# Mutating a minibinder against an immunity protein 35 domain-containing protein

The target is an immunity protein 35 domain-containing protein from Actinomycetes.

Target sequence, possibly a single domain of the protein: MMSDFLMATSGESLELLEAIADEMVSQFSLARAEAVARINDHWRGQDLSSENEVILHEDEYYWALWIYYGGKVRDWNPGADRSAWVPRSTPSRDSGCWTIEVD

Starting minibinder sequence: NRHLTLEDVRELVAEARENPGQSDELLDRLAEMIREKAPDLTDRQIDAFVAILLRRVYDEEEYGDRAPEAFYEIVKLHLGQ

Structure prediction before any mutation:
């Protein structure tokens, strides 16, 4: 079974990573390939397979914002106006983070 | 060595409240404060704890004055305290 994520995962952390990608697609209008690349850029090489993995204490909405804005989230309310915020740069296409093929 | 007390958590919350913009300096300082008390955590785990802490601090509607206790409960679950 191959994963598009560059981290070791459990069933629970994989479900969370998939949910984060879905949230990034929905909230930020990203192609899923880019959402996955941003998650990989954030956590690549990490071991997220523990049943006590700390990231499991937060939901996909929160992690999507944290990853997309590089930890510079000034307002967590779902209705916040974020039009002036600058997201973290899109990962370079040759970084190895892009595990999903783009046609 | 792996002991974040509630008092330590209150110091973290106070630091975050003094610097509400979530600057790179704040993130680094919170990470250093956690690393000092829990040196066995990896940098990735510390960064995750910083993120979790800041949600508790900035979501005043959900947590308010209970932010320290809310974060401390997560600490207890993960550090085996």
């Amino acid at each position: 079974m191959m994963s598009d994520f560059l981290m070791a995962t459990s069933g629970e952390s994989l479900e969370l990573l998939e949910a984060i990608a879905d949230e990034m697609v929905s909230q930020f209008s990203l192609a899923r390939a880019e959402a996955v690349a941003r998650i990989n850029d954030h956590w690549r090489g990490q071991d997220l397979s523990s049943e006590n993995e700390v990231i499991l204490h937060e939901d996909e909405y929160y992690w999507a914002l944290w990853i997309y804005y590089g930890g510079k989230v000034r307002d967590w309310n779902p209705g916040a106006d974020r039009s002036a915020w600058v997201p973290r740069s899109t990962p370079s296409r040759d970084s190895g983070c892009w595990t999903i093929e783009v046609d | 060595n792996r002991h974040l007390t509630l008092e330590d958590v209150r110091e973290l919350v106070a630091e975050a409240r003094e610097n509400p913009g979530q600057s790179d300096e704040l993130l680094d300082r919170l990470a250093e404060m956690i690393r000092e008390k829990a040196p066995d955590l990896t940098d990735r785990q510390i960064d995750a704890f910083v993120a979790i802490l800041l949600r508790r601090v900035y979501d005043e509607e959900e947590y308010g004055d209970r932010a320290p206790e809310a974060f401390y409960e997560i600490v207890k679950l993960h550090l085996g305290q």

All structures and effects on binding described here are inferred by computation, and none has been measured.

## Round 1: S23->T

S23, in helix 2 of the binder, has no lasting contact with the target. Replacing it with threonine is predicted to strengthen binding, and the variant becomes the parent sequence.

T23 also stays clear of the target, but binder R55 now lies against target E58 and gains a salt bridge to target D59. The added methyl group may adjust how the helices sit, though no direct contact explains the gain.

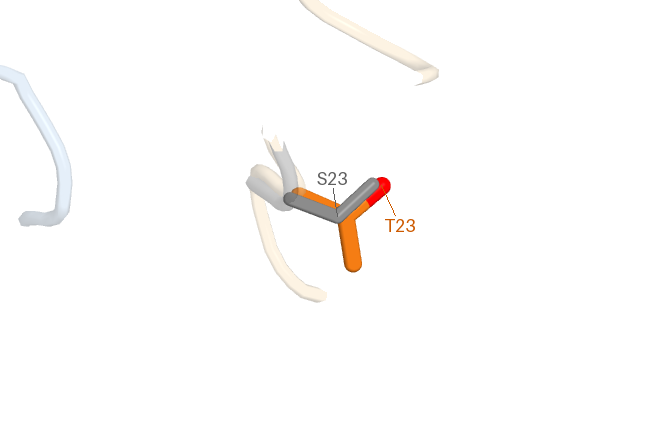
S23->T, with the old side chain in gray and the new in orange; target residues, blue in these close-ups, are too distant to appear here. Only one of the repeated predictions is pictured each time, with dashes for its possible hydrogen bonds; the text counts only contacts that most of the models share.

## Round 2: R55->H

Binder R55, in helix 3, forms salt bridges with target E58 and D59 and rests against E58, Y62 and W76. With histidine here, predicted binding is about the same, so the parent sequence keeps arginine.

H55 loses the salt bridges but hydrogen-bonds to target E58 and still meets both aromatic residues. Binder I52 loses touch with target V54. A polar ring that can also lie against aromatics apparently covers much of arginine's role.

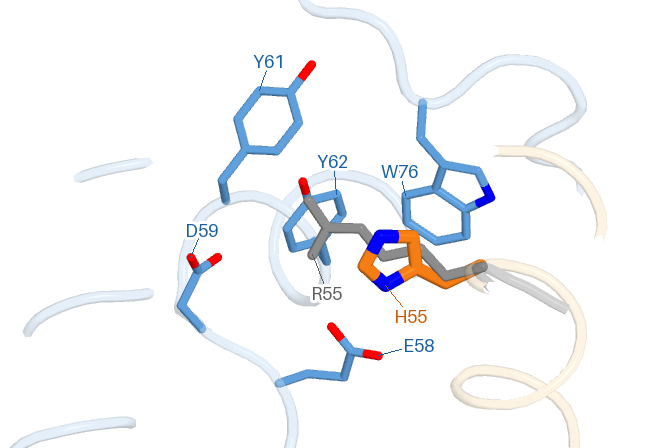
R55->H beside target E58, D59, Y61, Y62 and W76.

## Round 3: L30->F

L30 belongs to binder helix 2 and does not steadily engage the target. The modelled interface improves with phenylalanine, and the mutation is carried forward.

F30 makes no persistent target contact either. However, binder D24 switches its salt bridge from target K72 to R74, and binder Q22 leaves target V73. Binder T42 gains a hydrogen bond to target Q46, as does binder R44 to the backbone of target H42. The larger side chain may repack the binder and so reposition its contact surface.

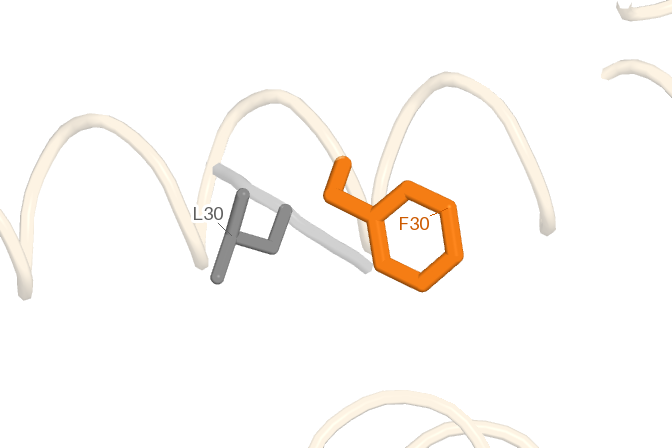
L30->F, with no target residue near enough to be drawn.

## Round 4: D59->L

The binder's D59 lies in a loop and leans on target W76. Leucine is predicted to weaken binding, and aspartate stays.

L59 holds no steady contact with the target. Although leucine might seem a natural partner for tryptophan, the short, polar aspartate may support a loop shape that brings this position up to the ring.

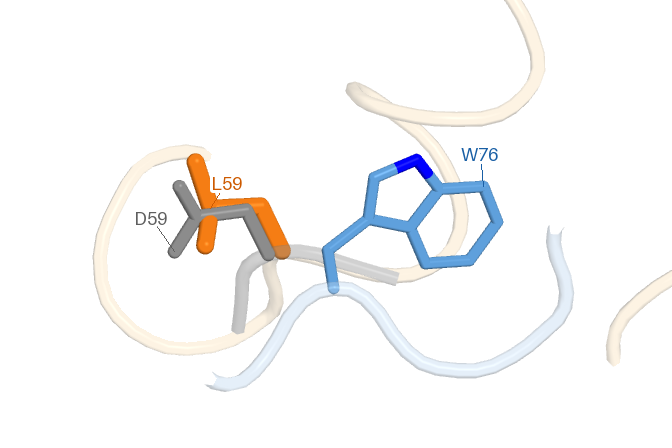
Binder mutation D59->L next to target W76.

## Round 5: R44->K

In binder helix 3, R44 hydrogen-bonds to the backbone of target H42 and lies along H42, W43 and Q46. Lysine is expected neither to help nor to hurt, and is not adopted.

K44 preserves those contacts and adds a hydrogen bond to the target H42 side chain, while binder R56 loses one to the backbone of target H57. Either long, positively charged donor seems to suit this site.

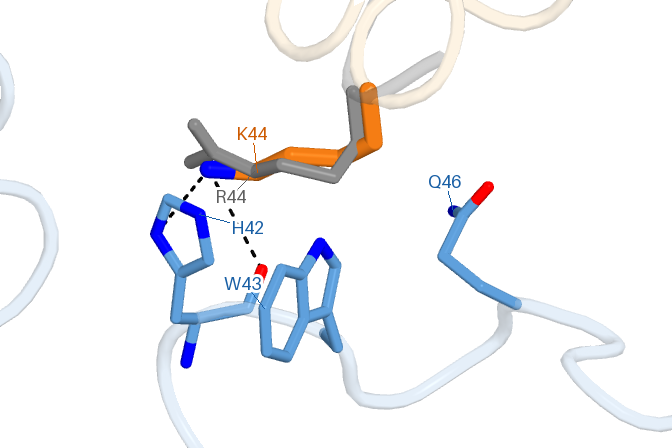
R44->K with target H42, W43 and Q46.

## Round 6: L53->F

Binder L53 sits in helix 3 without a regular partner on the target. The phenylalanine variant is predicted to bind better and takes over as the parent sequence.

F53 likewise has no such partner, and the contacts elsewhere are unchanged, so they do not explain the result. One possibility is that the ring fills space within the binder and steadies helix 3.

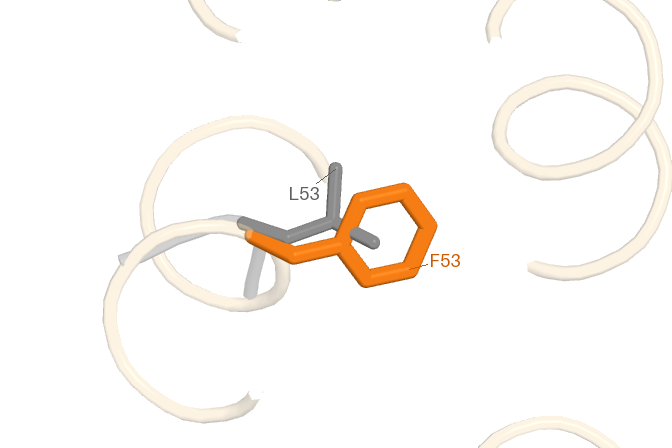
L53->F, with no target residue within drawing distance.

## Round 7: L77->E

L77, in binder helix 4, only grazes target H57. Glutamate leaves predicted binding essentially unchanged, and leucine is retained.

E77 settles against target N52 instead. That a hydrophobic and an acidic residue serve about equally suggests a peripheral, partly exposed position.

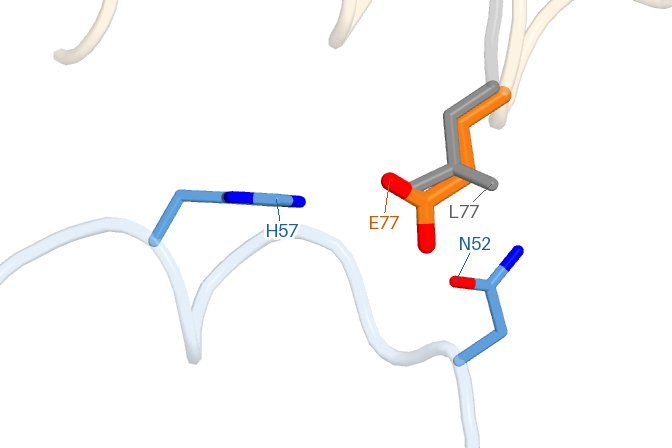
L77->E near target N52 and H57.

## Round 8: A48->T

Binder A48, in helix 3, makes glancing contact with target V54, I55 and W63. The modelled interface is about as good with threonine, so the parent sequence stands.

T48 fits more closely against target V54 and W63. Any benefit may be offset by placing a hydroxyl near nonpolar groups, or by threonine's lower preference for helices.

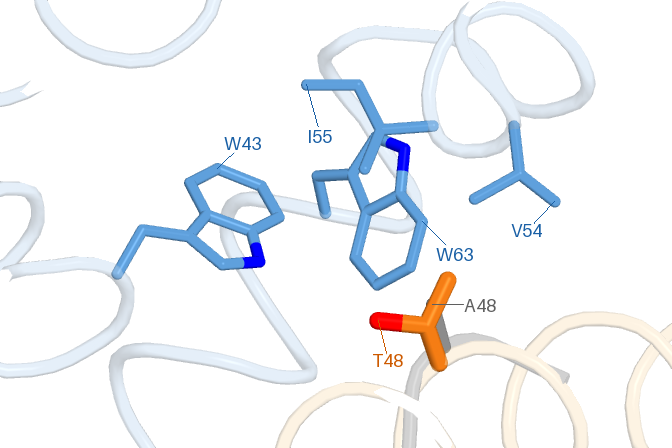
A48->T among target W43, V54, I55 and W63.

## Round 9: H78->L

From binder helix 4, H78 touches target N52, V54 and H57, hydrogen-bonding to H57 and to the N52 backbone. Leucine makes little difference to predicted binding and is not carried forward.

L78 stays against target N52 and V54 but gives up H57 and the hydrogen bonds. Binder A48 gains firmer contact with target V54. Nonpolar contact may compensate for polar bonds whose net value is limited by competition with water.

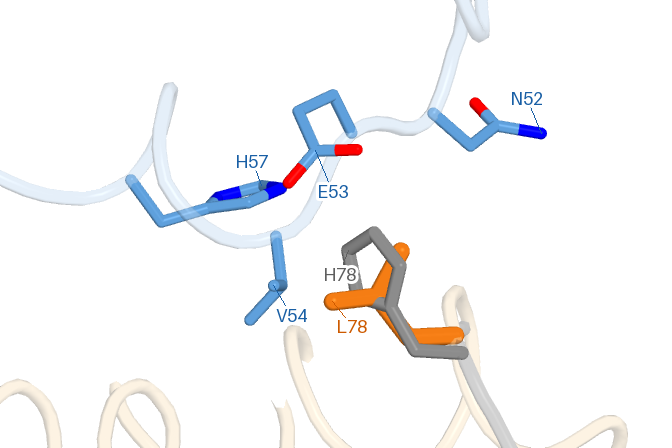
H78->L alongside target N52, E53, V54 and H57.

## Round 10: R56->Q

R56, in binder helix 3, forms a salt bridge with target E58. The modelled interface deteriorates with glutamine, and the parent sequence keeps arginine.

Q56 only brushes target E58, and binder T23 loses a contact it has acquired with target R74. Glutamine is neutral and shorter than arginine, so loss of the charge pair is the likely cause.

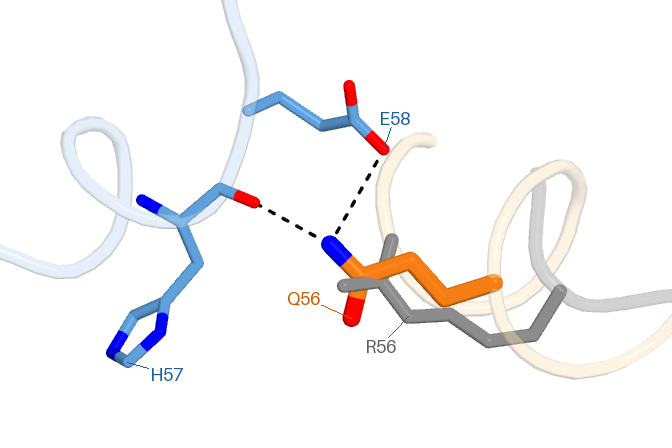
R56->Q with target H57 and E58.

## Round 11: A51->I

Binder A51, in helix 3, nestles against target Y62, W63 and W66, and its backbone hydrogen-bonds to Y62. The isoleucine variant is predicted to bind about as well, and alanine remains.

I51 extends its reach to target E58 and W76 but lacks the backbone hydrogen bond. Binder D47, A48 and I52 gain contacts with target H42, W63 and H57, respectively, while binder T23 parts from target R74 and binder R55 from target W76. The extra bulk appears to redistribute contacts without a net benefit.

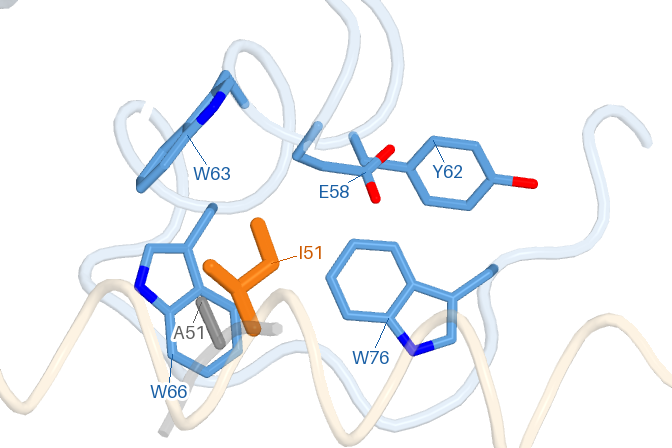
A51->I amid target E58, Y62, W63, W66 and W76.

## Round 12: Y58->K

At the end of binder helix 3, Y58 rests against target R74 and W76. Lysine is predicted to strengthen binding and enters the parent sequence.

K58 scarcely reaches target R74. Binder I52 gains contact with target W63, whereas binder T23 loses target R74 and binder L54 loses target W66. Charge pairing with R74 cannot explain the result, since both side chains are positive. Removing the rigid ring may let helix 3 seat more comfortably, but the contacts give no clear answer.

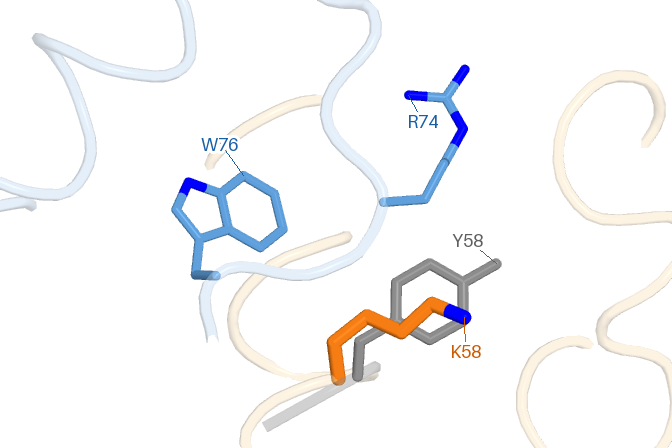
Y58->K beside target R74 and W76.

## Round 13: L77->E

Binder L77 still just skims target H57, now in a parent sequence carrying F53 and K58. Glutamate again has no appreciable effect on predicted binding and is left out.

This time E77 both touches target N52 and hydrogen-bonds to it. If exposed, such a bond probably does little more than replace bonds to water.

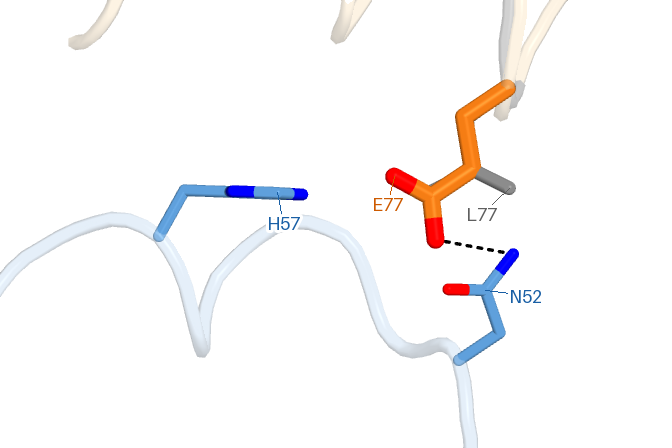
L77->E with target N52 and H57.

## Round 14: K37->A

K37, in binder helix 2, makes no sustained contact with the target. The modelled interface holds level with alanine, and lysine stays.

A37 also lacks a target partner, and no other contacts shift. Neither the length nor the charge of this side chain seems important for recognition.

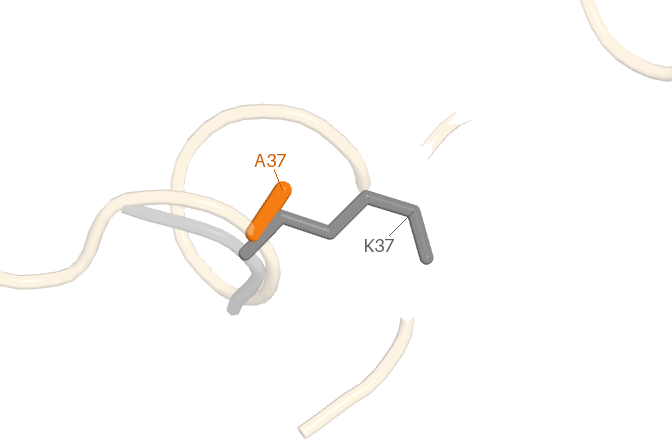
K37->A, with no target residue close enough to show.

## Round 15: A48->P

Binder A48 lightly touches target V54, I55 and W63 from within helix 3. Proline is expected to hurt binding severely, and is discarded.

P48 actually sits more firmly against those residues. Nearby, however, binder T42 loses its hydrogen bond to target Q46, and binder R44 no longer lies against target H42 and W43. New hydrogen bonds join binder R44 to the backbone of target D41, and binder D47 to target H42. Because threonine is tolerated here, size is an unlikely cause. Proline lacks the backbone NH that a helix needs and probably distorts this segment.

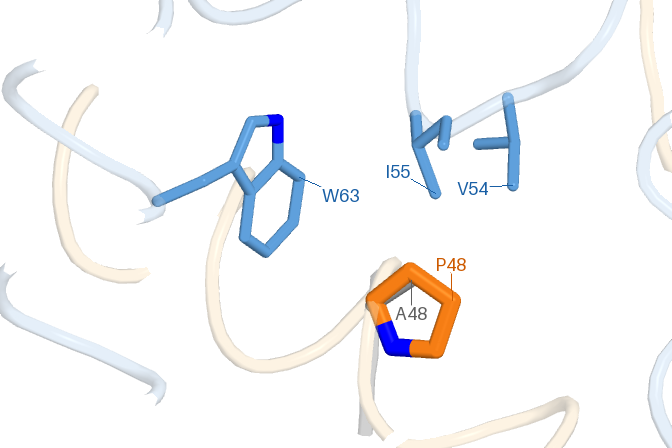
A48->P next to target V54, I55 and W63.

## Round 16: R56->N

Binder R56 remains paired with target E58 through a salt bridge. The asparagine variant is predicted to bind far worse, so arginine is kept.

N56 has no stable target contact, and binder I52 separates from target W63. Binder L54 regains target W66 and binder R55 forms a salt bridge with target D59, evidently without making up the loss. Asparagine is neutral like glutamine and shorter still, which suggests that both charge and reach matter, although the two mutations are made in different parent sequences.

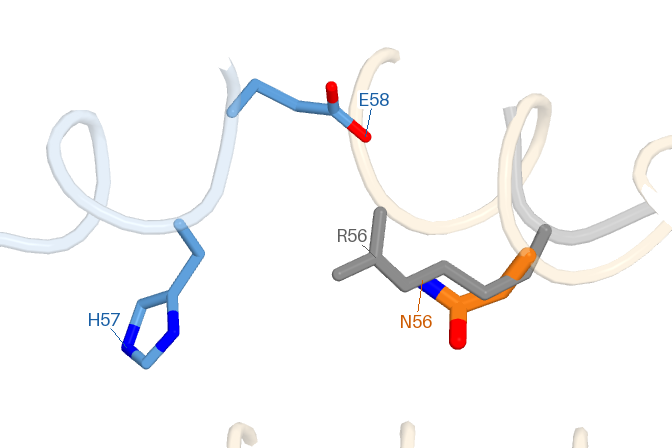
R56->N near target H57 and E58.

## Round 17: I46->V

I46 lies in binder helix 3 and has no consistent contact with the target. Predicted binding is much the same with valine, and the parent sequence is unaltered.

V46 does not engage the target either. The binder seems to absorb the loss of one carbon without disturbing its interface.

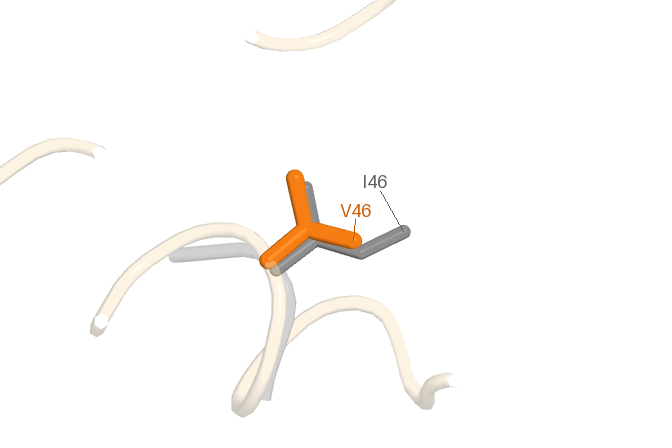
I46->V, with no target residue near enough to appear.

## Round 18: K58->R

Binder K58, in helix 3, has only marginal contact with target R74. Arginine is predicted neither to strengthen nor to weaken binding appreciably, and lysine is retained.

R58 hydrogen-bonds to the backbone of target R74, to no evident advantage. Taken with round 12, this suggests that having a flexible, basic side chain in place of tyrosine matters more than any particular contact it makes.

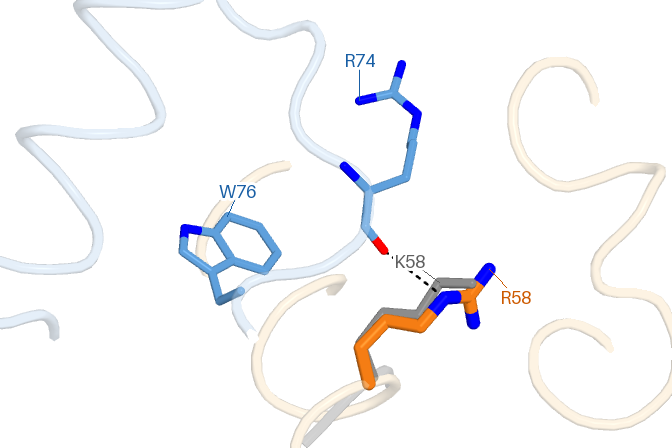
K58->R alongside target R74 and W76.

## The resulting design

The best design overall is the parent sequence established in round 12, carrying S23->T + L30->F + L53->F + Y58->K. It is predicted to bind far better than the starting design, and its interface is modelled with confidence.

Final sequence: NRHLTLEDVRELVAEARENPGQTDELLDRFAEMIREKAPDLTDRQIDAFVAIFLRRVKDEEEYGDRAPEAFYEIVKLHLGQ

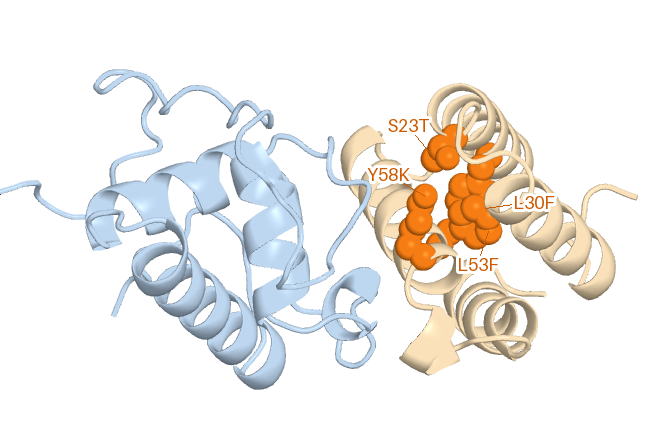
The whole final complex, with the target in pale blue, the binder in pale orange and the side chains that differ from the start as orange spheres.

## What this target wants from a binder

The predictions favor an interface built on binder helix 3, whose nonpolar residues cover an aromatic-rich surface. Binder F49 and I52 meet target V54, binder V50 and A51 meet target W66, binder A51 and I52 meet target W63, and binder L54 meets target R74 and W76. Alanine suffices at binder positions 48 and 51, where threonine and isoleucine, respectively, bring no predicted gain.

The clearest polar preference is for a long, positive side chain at binder position 56, opposite target E58. Binder R55 pairs with the same glutamate, though histidine can stand in for it. Arginine or lysine suits binder position 44, against target H42, W43 and Q46. Binder D24, T42 and D47 add polar links to target R74, Q46 and W66, respectively. From helix 4, binder I74 and H78 cover the patch formed by target N52, V54 and H57, with leucine tolerated in place of H78.

The predictions also favor changes with little or no direct target contact: threonine at binder position 23, phenylalanine at 30 and 53, and lysine or arginine rather than tyrosine at 58. They disfavor proline at binder position 48, shorter neutral amides at 56 and leucine in place of the loop aspartate at 59. Added contacts alone do not reliably improve predicted binding, and supporting the shape and placement of helix 3 appears to matter more.